Interviewer: The starting design is an antibody Fv, numbered sequentially along each chain: VH: EVQLVQSGAEVKKPGSSVKVSCKASGGTSDPYEVSWVRQAPGQGLEWMGGIIPVYDFINYAQKFQGRVTITADESTSTAYMELSSLRSEDTAVYYCARRVYIPDRDDISWGQGTLVTVSS VL: NFMLTQPHSVSESPGKTVTISCTRSSGSIGDDDVYWYQQRPGSAPTTVIYRNTNRPSGVPDRFSGSIDSSSNSASLTISGLKTEDEADYYCQSDDDERYAWVFGGGTKLTVL

Its target is a putative Se/S carrier protein-like domain-containing protein from Clostridium, possibly just one domain of it: MKEYYIIIFKNTHDVINGEKFLKEKGVKVNVMPTPALITQSCGISIKIDSEYIDMVKKFVEQDQLVVKNIYRRNDRGYTQL

Backbone model:
């Protein structure tokens, strides 16, 4: 399967703000239900392709994007970054 | 500020269905949520379910799962709640509440309520 | 799944201050934002506090919201009570994990 990343947020407000911000920065995003294995988090999350992960990590480091966690998804399952 | 206008009061027989509408007084480019909340006579507020139309994300309270259907028509800015297999205990005022997610805040408005009376 | 517990009723004299509590049964009160609604008799609810502490435009600043992690509760405080504040008050928290609203049982405020 093609590797992708799931951005996990604290709440729905943060998902909506995050989607808007990422789109404004040219990141291709897809809002989706949070995988059942990822608990104690908002029920919706943002999927991004691997090409955007370094850019997103910089936004988080610079406090431009507020996230709870980011997971990598591949054939081995989910890995929290 | 969004104004919400709900459909009028209804009197229903047990076993029938009711569909309540909730029309917003204008569009928005911001994402929004519509929740349905009911209040039986002399009782508190009870959440039934909600929808975020842009994400096609719908969830129902477990108590109403299987009897409630929530939909939205973004072209008319109208949300709908349909409750089937009505019982006398479903007699209540049904409210819609609309939350518009604006940067830095939430903007929450309530409809005027729709009385649904279920009687033999 | 969590519940929000409110006192059934509170009363206080005009000009005084009242606090209405909203205690969360499981998990942390800080995990999900708290909203407060006022409902006058025969009327629809209106929002007086959003996201724990914020007032919508048009809500007097004598209404304030707060969170107390040690008691796992939220509070609505109304200072300078007026007779028009007599209403039912509901707290509500978003359960964002399940995409659901959880209401407290409501508190009847009497201004005597």
């Amino acid at each position: 399967m093609k590797e992708y990343y799931i951005i996990i947020f604290k709440n729905t407000h943060d998902v909506i703000n995050g989607e808007k911000f990422l789109k404004e920065k040219g990141v291709k995003v897809n809002v989706m239900p949070t995988p059942a294995l990822i608990t104690q988090s908002c029920g919706i999350s943002i999927k991004i392709d691997s090409e955007y992960i370094d850019m997103v990590k910089k936004f988080v480091e610079q406090d431009q994007l507020v996230v709870k966690n980011i997971y990598r998804r591949n054939d081995r399952g989910y890995t929290q970054l | 500020e969004v104004q919400l206008v709900q459909s009028g009061a209804e009197v229903k027989k047990p076993g029938s269905s009711v569909k309540v509408s909730c029309k917003a007084s204008g569009g928005t480019s911001d994402p929004y949520e519509v929740s349905w909340v009911r209040q039986a006579p002399g009782q508190g507020l009870e959440w039934m379910g909600g929808i975020i139309p842009v994400y096609d994300f719908i969830n129902y309270a477990q108590k109403f799962q299987g009897r409630v259907t929530i939909t939205a028509d973004e072209s008319t800015s109208t949300a709908y709640m349909e409750l089937s297999s009505l019982r006398s205990e479903d007699t209540a005022v049904y409210y819609c509440a609309r939350r518009v997610y604006i940067p830095d805040r939430d903007d929450i408005s309530w409809g005027q309520g729709t009385l649904v009376t279920v009687s033999s | 799944n969590f519940m929000l517990t409110q006192p059934h009723s509170v009363s206080e004299s005009p000009g005084k201050t009242v606090t209405i509590s909203c205690t969360r049964s499981s998990g942390s009160i800080g995990d999900d934002d708290v909203y407060w609604y006022q409902q006058r008799p025969g009327s629809a609810p209106t929002t007086v506090i959003y996201r724990n502490t914020n007032r919508p435009s048009g809500v007097p600043d004598r209404f304030s919201g707060s969170i107390d992690s040690s008691s796992n509760s939220a509070s609505l405080t109304i200072s300078g009570l007026k007779t028009e504040d007599e209403a039912d008050y509901y707290c509500q928290s978003d359960d964002d994990e399940r995409y659901a609203w959880v209401f407290g049982g409501g508190t009847k405020l009497t201004v005597l």

How does the design sit?

Designer: It covers a target helix bearing Thr12, His13, Ile16 and Glu19, plus nearby strands and loops. Heavy-chain Pro31, Tyr55 and Tyr101 gather around target Ile16, and heavy-chain Phe57 rests on target Ile44. Heavy-chain Asp106 and light-chain Arg51 hydrogen-bond to target His13, while light-chain Asp96 and Glu97 reach the target's loops at Asn11, Gln40 and Gly43. All structures and outcomes here are model predictions, untested by experiment.

Interviewer: What does light-chain D33Y do? That CDR-L1 aspartate only grazes target Asn11.

Designer: Predicted binding is improved, and the edit carries forward. Tyr33 lies against target His13, which also gains a hydrogen bond from light-chain Tyr35. The ring probably offers the histidine a broad surface that aspartate cannot.

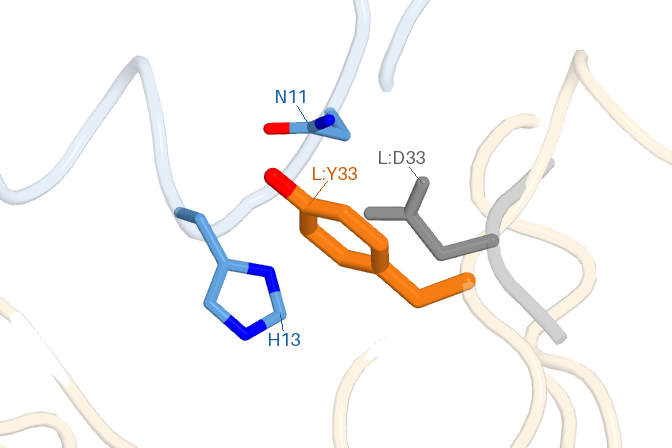
Light-chain D33Y, with the old side chain gray, the new one orange, and target Asn11 and His13 blue. Each close-up shows one of several predicted models, with close polar atoms joined by dashes; the text follows the consensus of the predictions, so the two can differ.

Interviewer: In CDR-H3, heavy-chain Asp106 both hydrogen-bonds to and rests against target His13. What about D106R?

Designer: This candidate is a far poorer predicted binder, so Asp106 stays. No reliable pose emerges, but a long, positive side chain plausibly fits badly where a carboxylate meets the histidine.

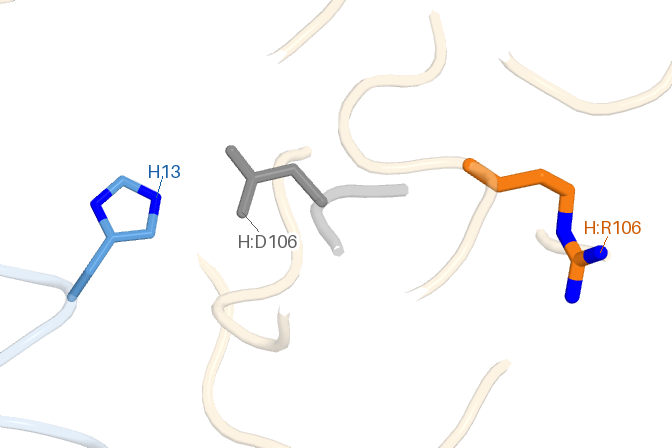
Heavy-chain D106R laid onto the earlier design's pose, beside target His13.

Interviewer: And light-chain Y33R, replacing the ring against target His13?

Designer: Predicted binding is greatly reduced, and Tyr33 remains. Arginine still contacts His13, and light-chain Glu97 picks up target Thr39. However, light-chain Tyr35 and Arg51 lose their His13 contacts, and light-chain Asp96 loses its hydrogen bond to the target's Thr12 backbone. A flexible, charged chain seems to support this cluster less well than a ring.

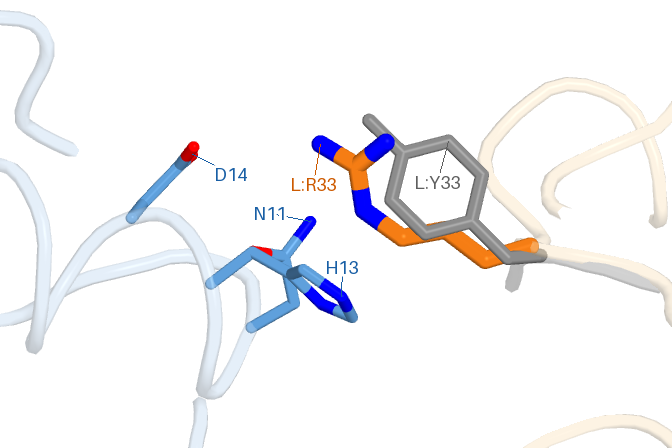
Light-chain Y33R with target Asn11, His13 and Asp14.

Interviewer: Heavy-chain Tyr55, in CDR-H2, touches target Ile16, Glu19, Val31 and Ile44, and hydrogen-bonds to Glu19. How does Y55M fare?

Designer: It is expected to reduce affinity and is dropped. Methionine reaches target Val15 but gives up Ile44 and the Glu19 bond. Elsewhere, heavy-chain Tyr101 loses target Thr12, while contacts form with target Ile16, His13 and Gly43. Those gains apparently cannot replace tyrosine's combination of ring and hydroxyl.

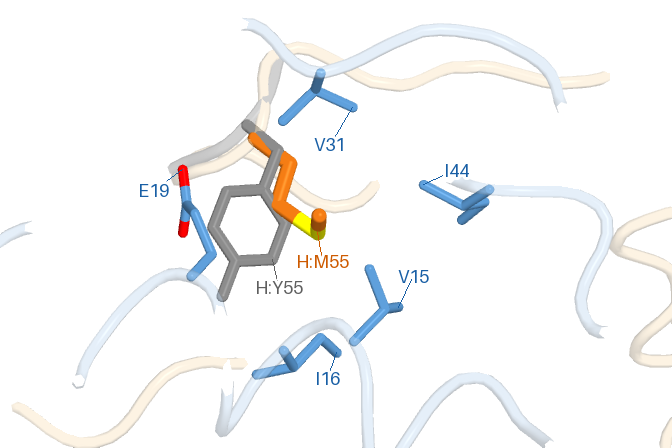
Heavy-chain Y55M, the old binder laid onto the new pose, with target Val15, Ile16, Glu19, Val31 and Ile44.

Interviewer: What about light-chain R51H, in CDR-L2, where arginine leans on target His13?

Designer: Predicted binding is essentially unchanged, so Arg51 stays. The new histidine hardly reaches target His13, suggesting that this particular contact contributes little.

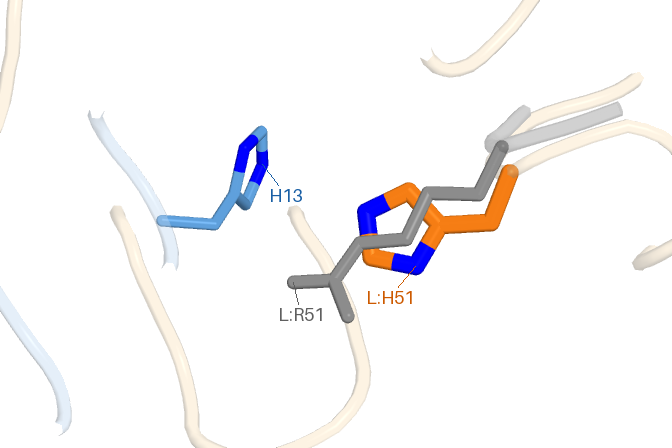
Light-chain R51H beside target His13.

Interviewer: Heavy-chain Pro103, in CDR-H3, just brushes target Asn17 and Lys20. What happens with P103L?

Designer: The candidate is a comparable predicted binder, and proline is retained. Leucine only skims Asn17, so the position probably lies too near the interface's edge for this swap to matter.

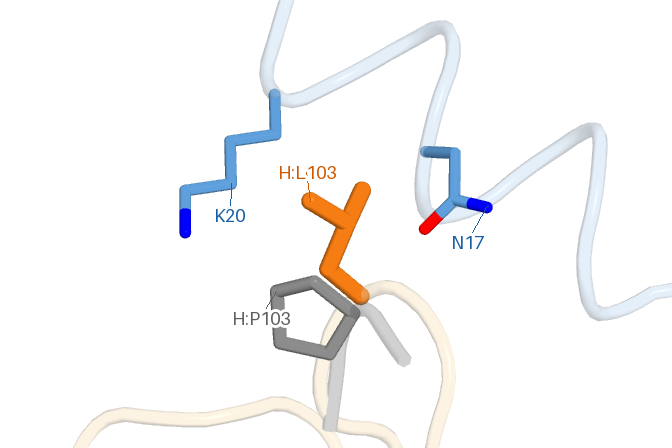
Heavy-chain P103L with target Asn17 and Lys20.

Interviewer: Suppose light-chain Y33N puts an amide in place of the ring on target His13?

Designer: That is expected to reduce affinity sharply, so tyrosine stays. Asparagine makes only glancing contact with His13. With aspartate and arginine also trailing tyrosine, the likely preference is for a large, flat surface.

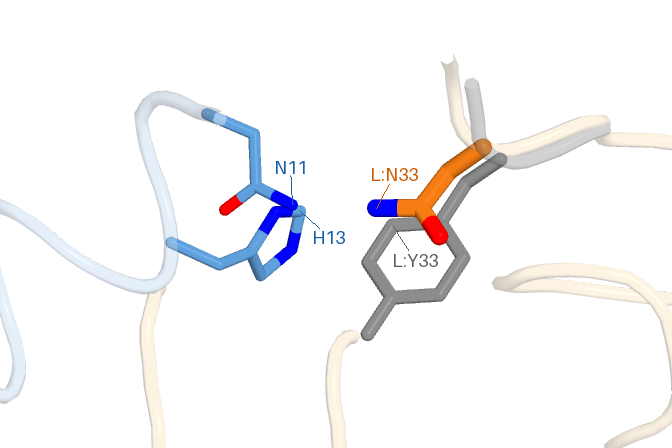
Light-chain Y33N with target Asn11 and His13.

Interviewer: And heavy-chain D106P, at the aspartate hydrogen-bonded to target His13?

Designer: Predicted binding is reduced, and the edit is set aside. Proline makes no lasting target contact, and light-chain Tyr35 loses its bond to His13 too. Proline's side chain cannot hydrogen-bond, which may account for the cost.

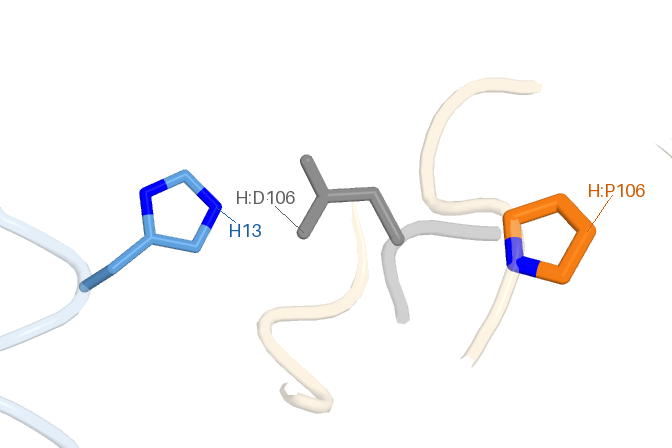
Heavy-chain D106P beside target His13.

Interviewer: Heavy-chain Tyr101, also in CDR-H3, lies across target Thr12, His13 and Ile16. How does Y101L compare with the best design so far?

Designer: It is a much poorer predicted binder, so Tyr101 stays. Its pose is too uncertain for contacts to be read. Leucine is hydrophobic too, but its smaller, branched shape probably cannot span this stretch of helix as the ring does.

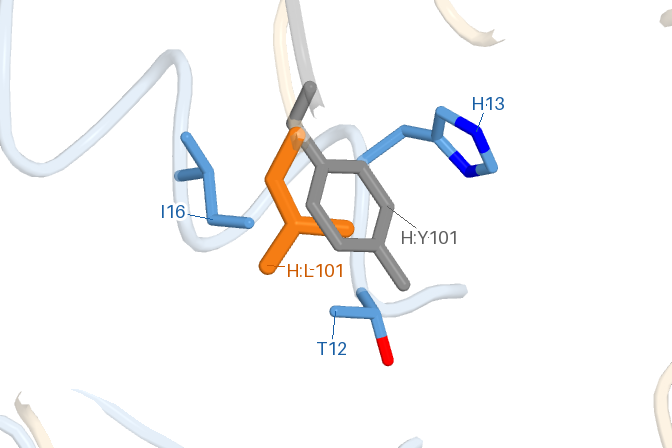
Heavy-chain Y101L laid onto the earlier design's pose, with target Thr12, His13 and Ile16.

Interviewer: Light-chain Tyr99, in CDR-L3, has no consistent contact with the target. What does Y99D give?

Designer: A better predicted binder, which becomes the best design so far. Asp99 hydrogen-bonds to the backbone of target Gly43, and heavy-chain Phe57 settles against that glycine. Meanwhile, light-chain Asp96 loses its hydrogen bonds to target Thr12 and Gly43. A short carboxylate suits an exposed loop backbone, which may make the trade worthwhile.

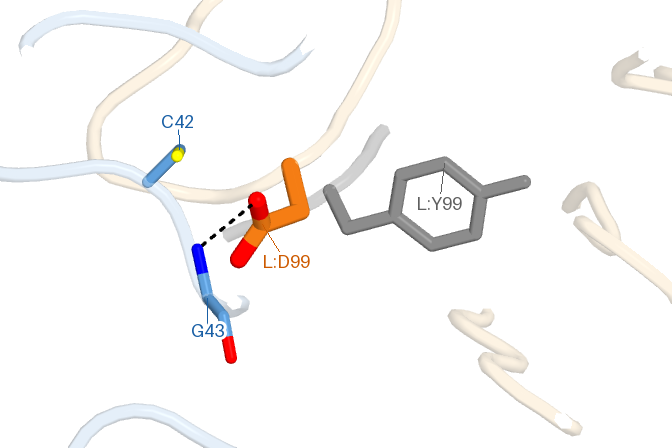
Light-chain Y99D with target Cys42 and Gly43.

Interviewer: Back in CDR-L1, light-chain Asp31 lightly touches target Lys10. What does D31W do?

Designer: Predicted binding is greatly reduced, and aspartate is kept. Tryptophan still only grazes Lys10, the binder shifts on the target, and heavy-chain Asp106 no longer rests against target His13. The added bulk may disturb the fit, and removing a negative charge near lysine could also contribute.

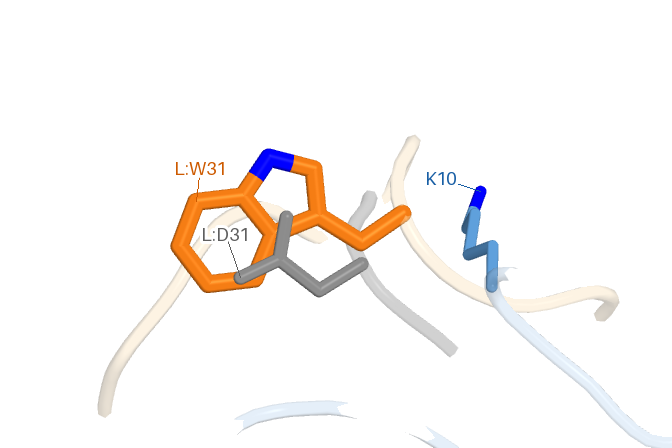
Light-chain D31W beside target Lys10.

Interviewer: In the same loop, light-chain Tyr35 now makes only slight contact with target His13. What about Y35H?

Designer: The edit is expected to reduce affinity, so it is left out. The new histidine has no persistent target contact, and both light-chain Tyr33 and heavy-chain Asp106 lose their packing against target His13. Tyr35 may matter mainly by holding those neighbours in place.

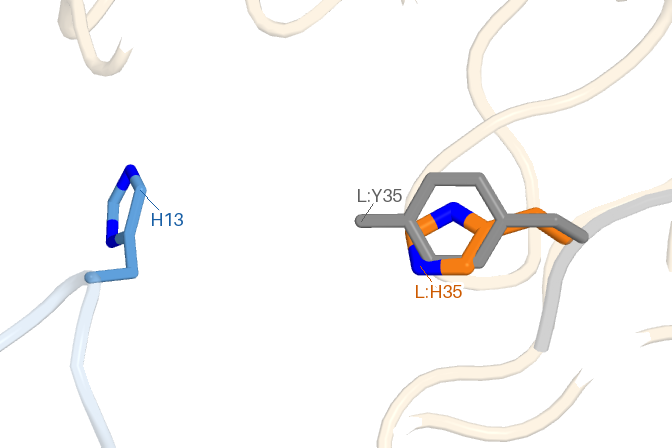
Light-chain Y35H beside target His13.

Interviewer: Heavy-chain Pro31, in CDR-H1, sits against target Ile16. How does P31H fare?

Designer: It is expected to enhance affinity and carries forward. Heavy-chain His31 keeps the Ile16 contact and adds a hydrogen bond to target Glu19. The likely advantage is a ring that can both pack and donate a hydrogen bond, where proline can only pack.

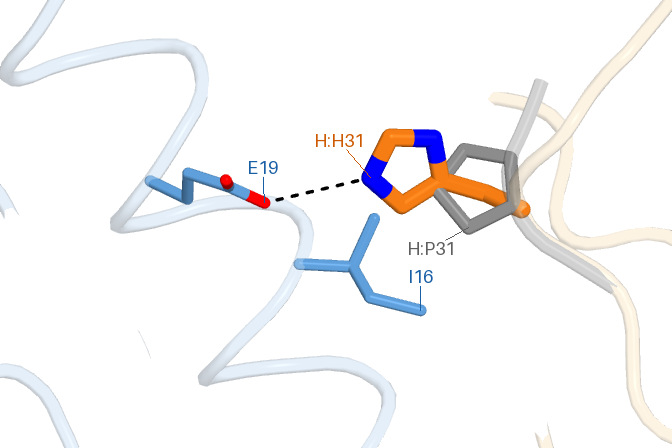
Heavy-chain P31H with target Ile16 and Glu19.

Interviewer: What happens with light-chain G30P, where the CDR-L1 glycine just reaches target Lys10?

Designer: Predicted binding is about the same, and glycine stays. Proline makes no regular contact with the target, so this peripheral position appears to tolerate a stiffer residue without gaining from it.

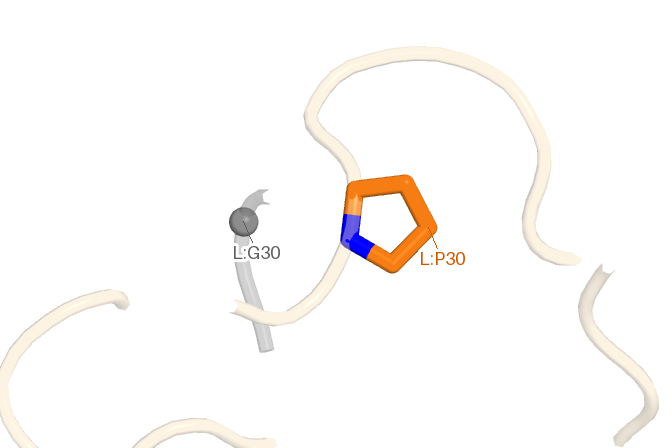
Light-chain G30P, with no target residue near enough to be drawn.

Interviewer: And heavy-chain D106E, lengthening the side chain that hydrogen-bonds to target His13?

Designer: This candidate is a similar predicted binder, so Asp106 is retained. Glutamate keeps the hydrogen bond and lies against His13, while light-chain Arg51 loses its contact there. Given the results for arginine and proline, the carboxylate seems to matter more than its exact reach.

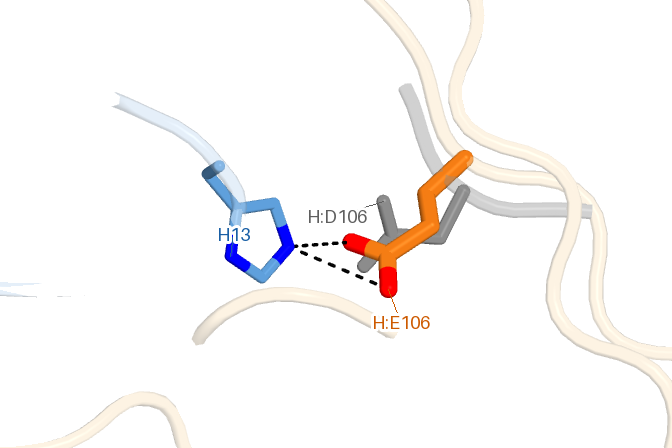
Heavy-chain D106E beside target His13.

Interviewer: Which design is best overall?

Designer: The one combining light-chain D33Y and Y99D with heavy-chain P31H. It is a far better predicted binder than the start, with a confidently modelled interface. Its sequence is: VH: EVQLVQSGAEVKKPGSSVKVSCKASGGTSDHYEVSWVRQAPGQGLEWMGGIIPVYDFINYAQKFQGRVTITADESTSTAYMELSSLRSEDTAVYYCARRVYIPDRDDISWGQGTLVTVSS VL: NFMLTQPHSVSESPGKTVTISCTRSSGSIGDDYVYWYQQRPGSAPTTVIYRNTNRPSGVPDRFSGSIDSSSNSASLTISGLKTEDEADYYCQSDDDERDAWVFGGGTKLTVL

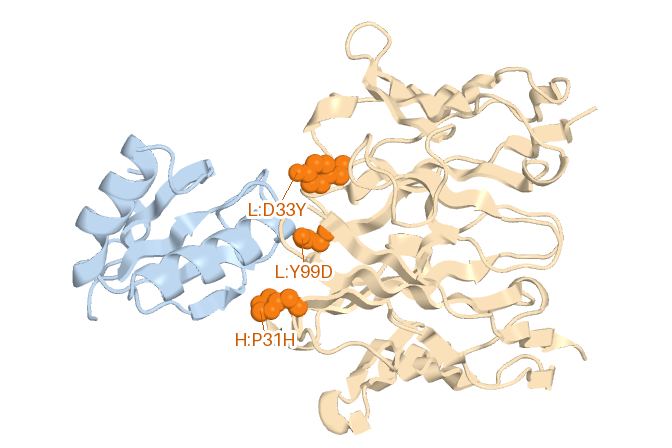
The whole final complex, with the target pale blue, the binder pale orange and the side chains that differ from the start as orange spheres.

Interviewer: What does this target want from a binder?

Designer: The predictions favor aromatic rings along its helix: light-chain Tyr33 on target His13, heavy-chain Tyr101 across target Thr12, His13 and Ile16, and heavy-chain Tyr55 bridging the helix and the strands. They also favor well-placed polar partners: a carboxylate at heavy-chain position 106 for target His13, hydrogen-bond donors at heavy-chain positions 31 and 55 for target Glu19, and light-chain Asp99 for the target's Gly43 backbone. Light-chain Tyr35 appears worth keeping as support.

They argue against trading those helix-facing tyrosines for smaller or more flexible side chains, putting arginine or proline at heavy-chain position 106, or placing bulky tryptophan at light-chain position 31.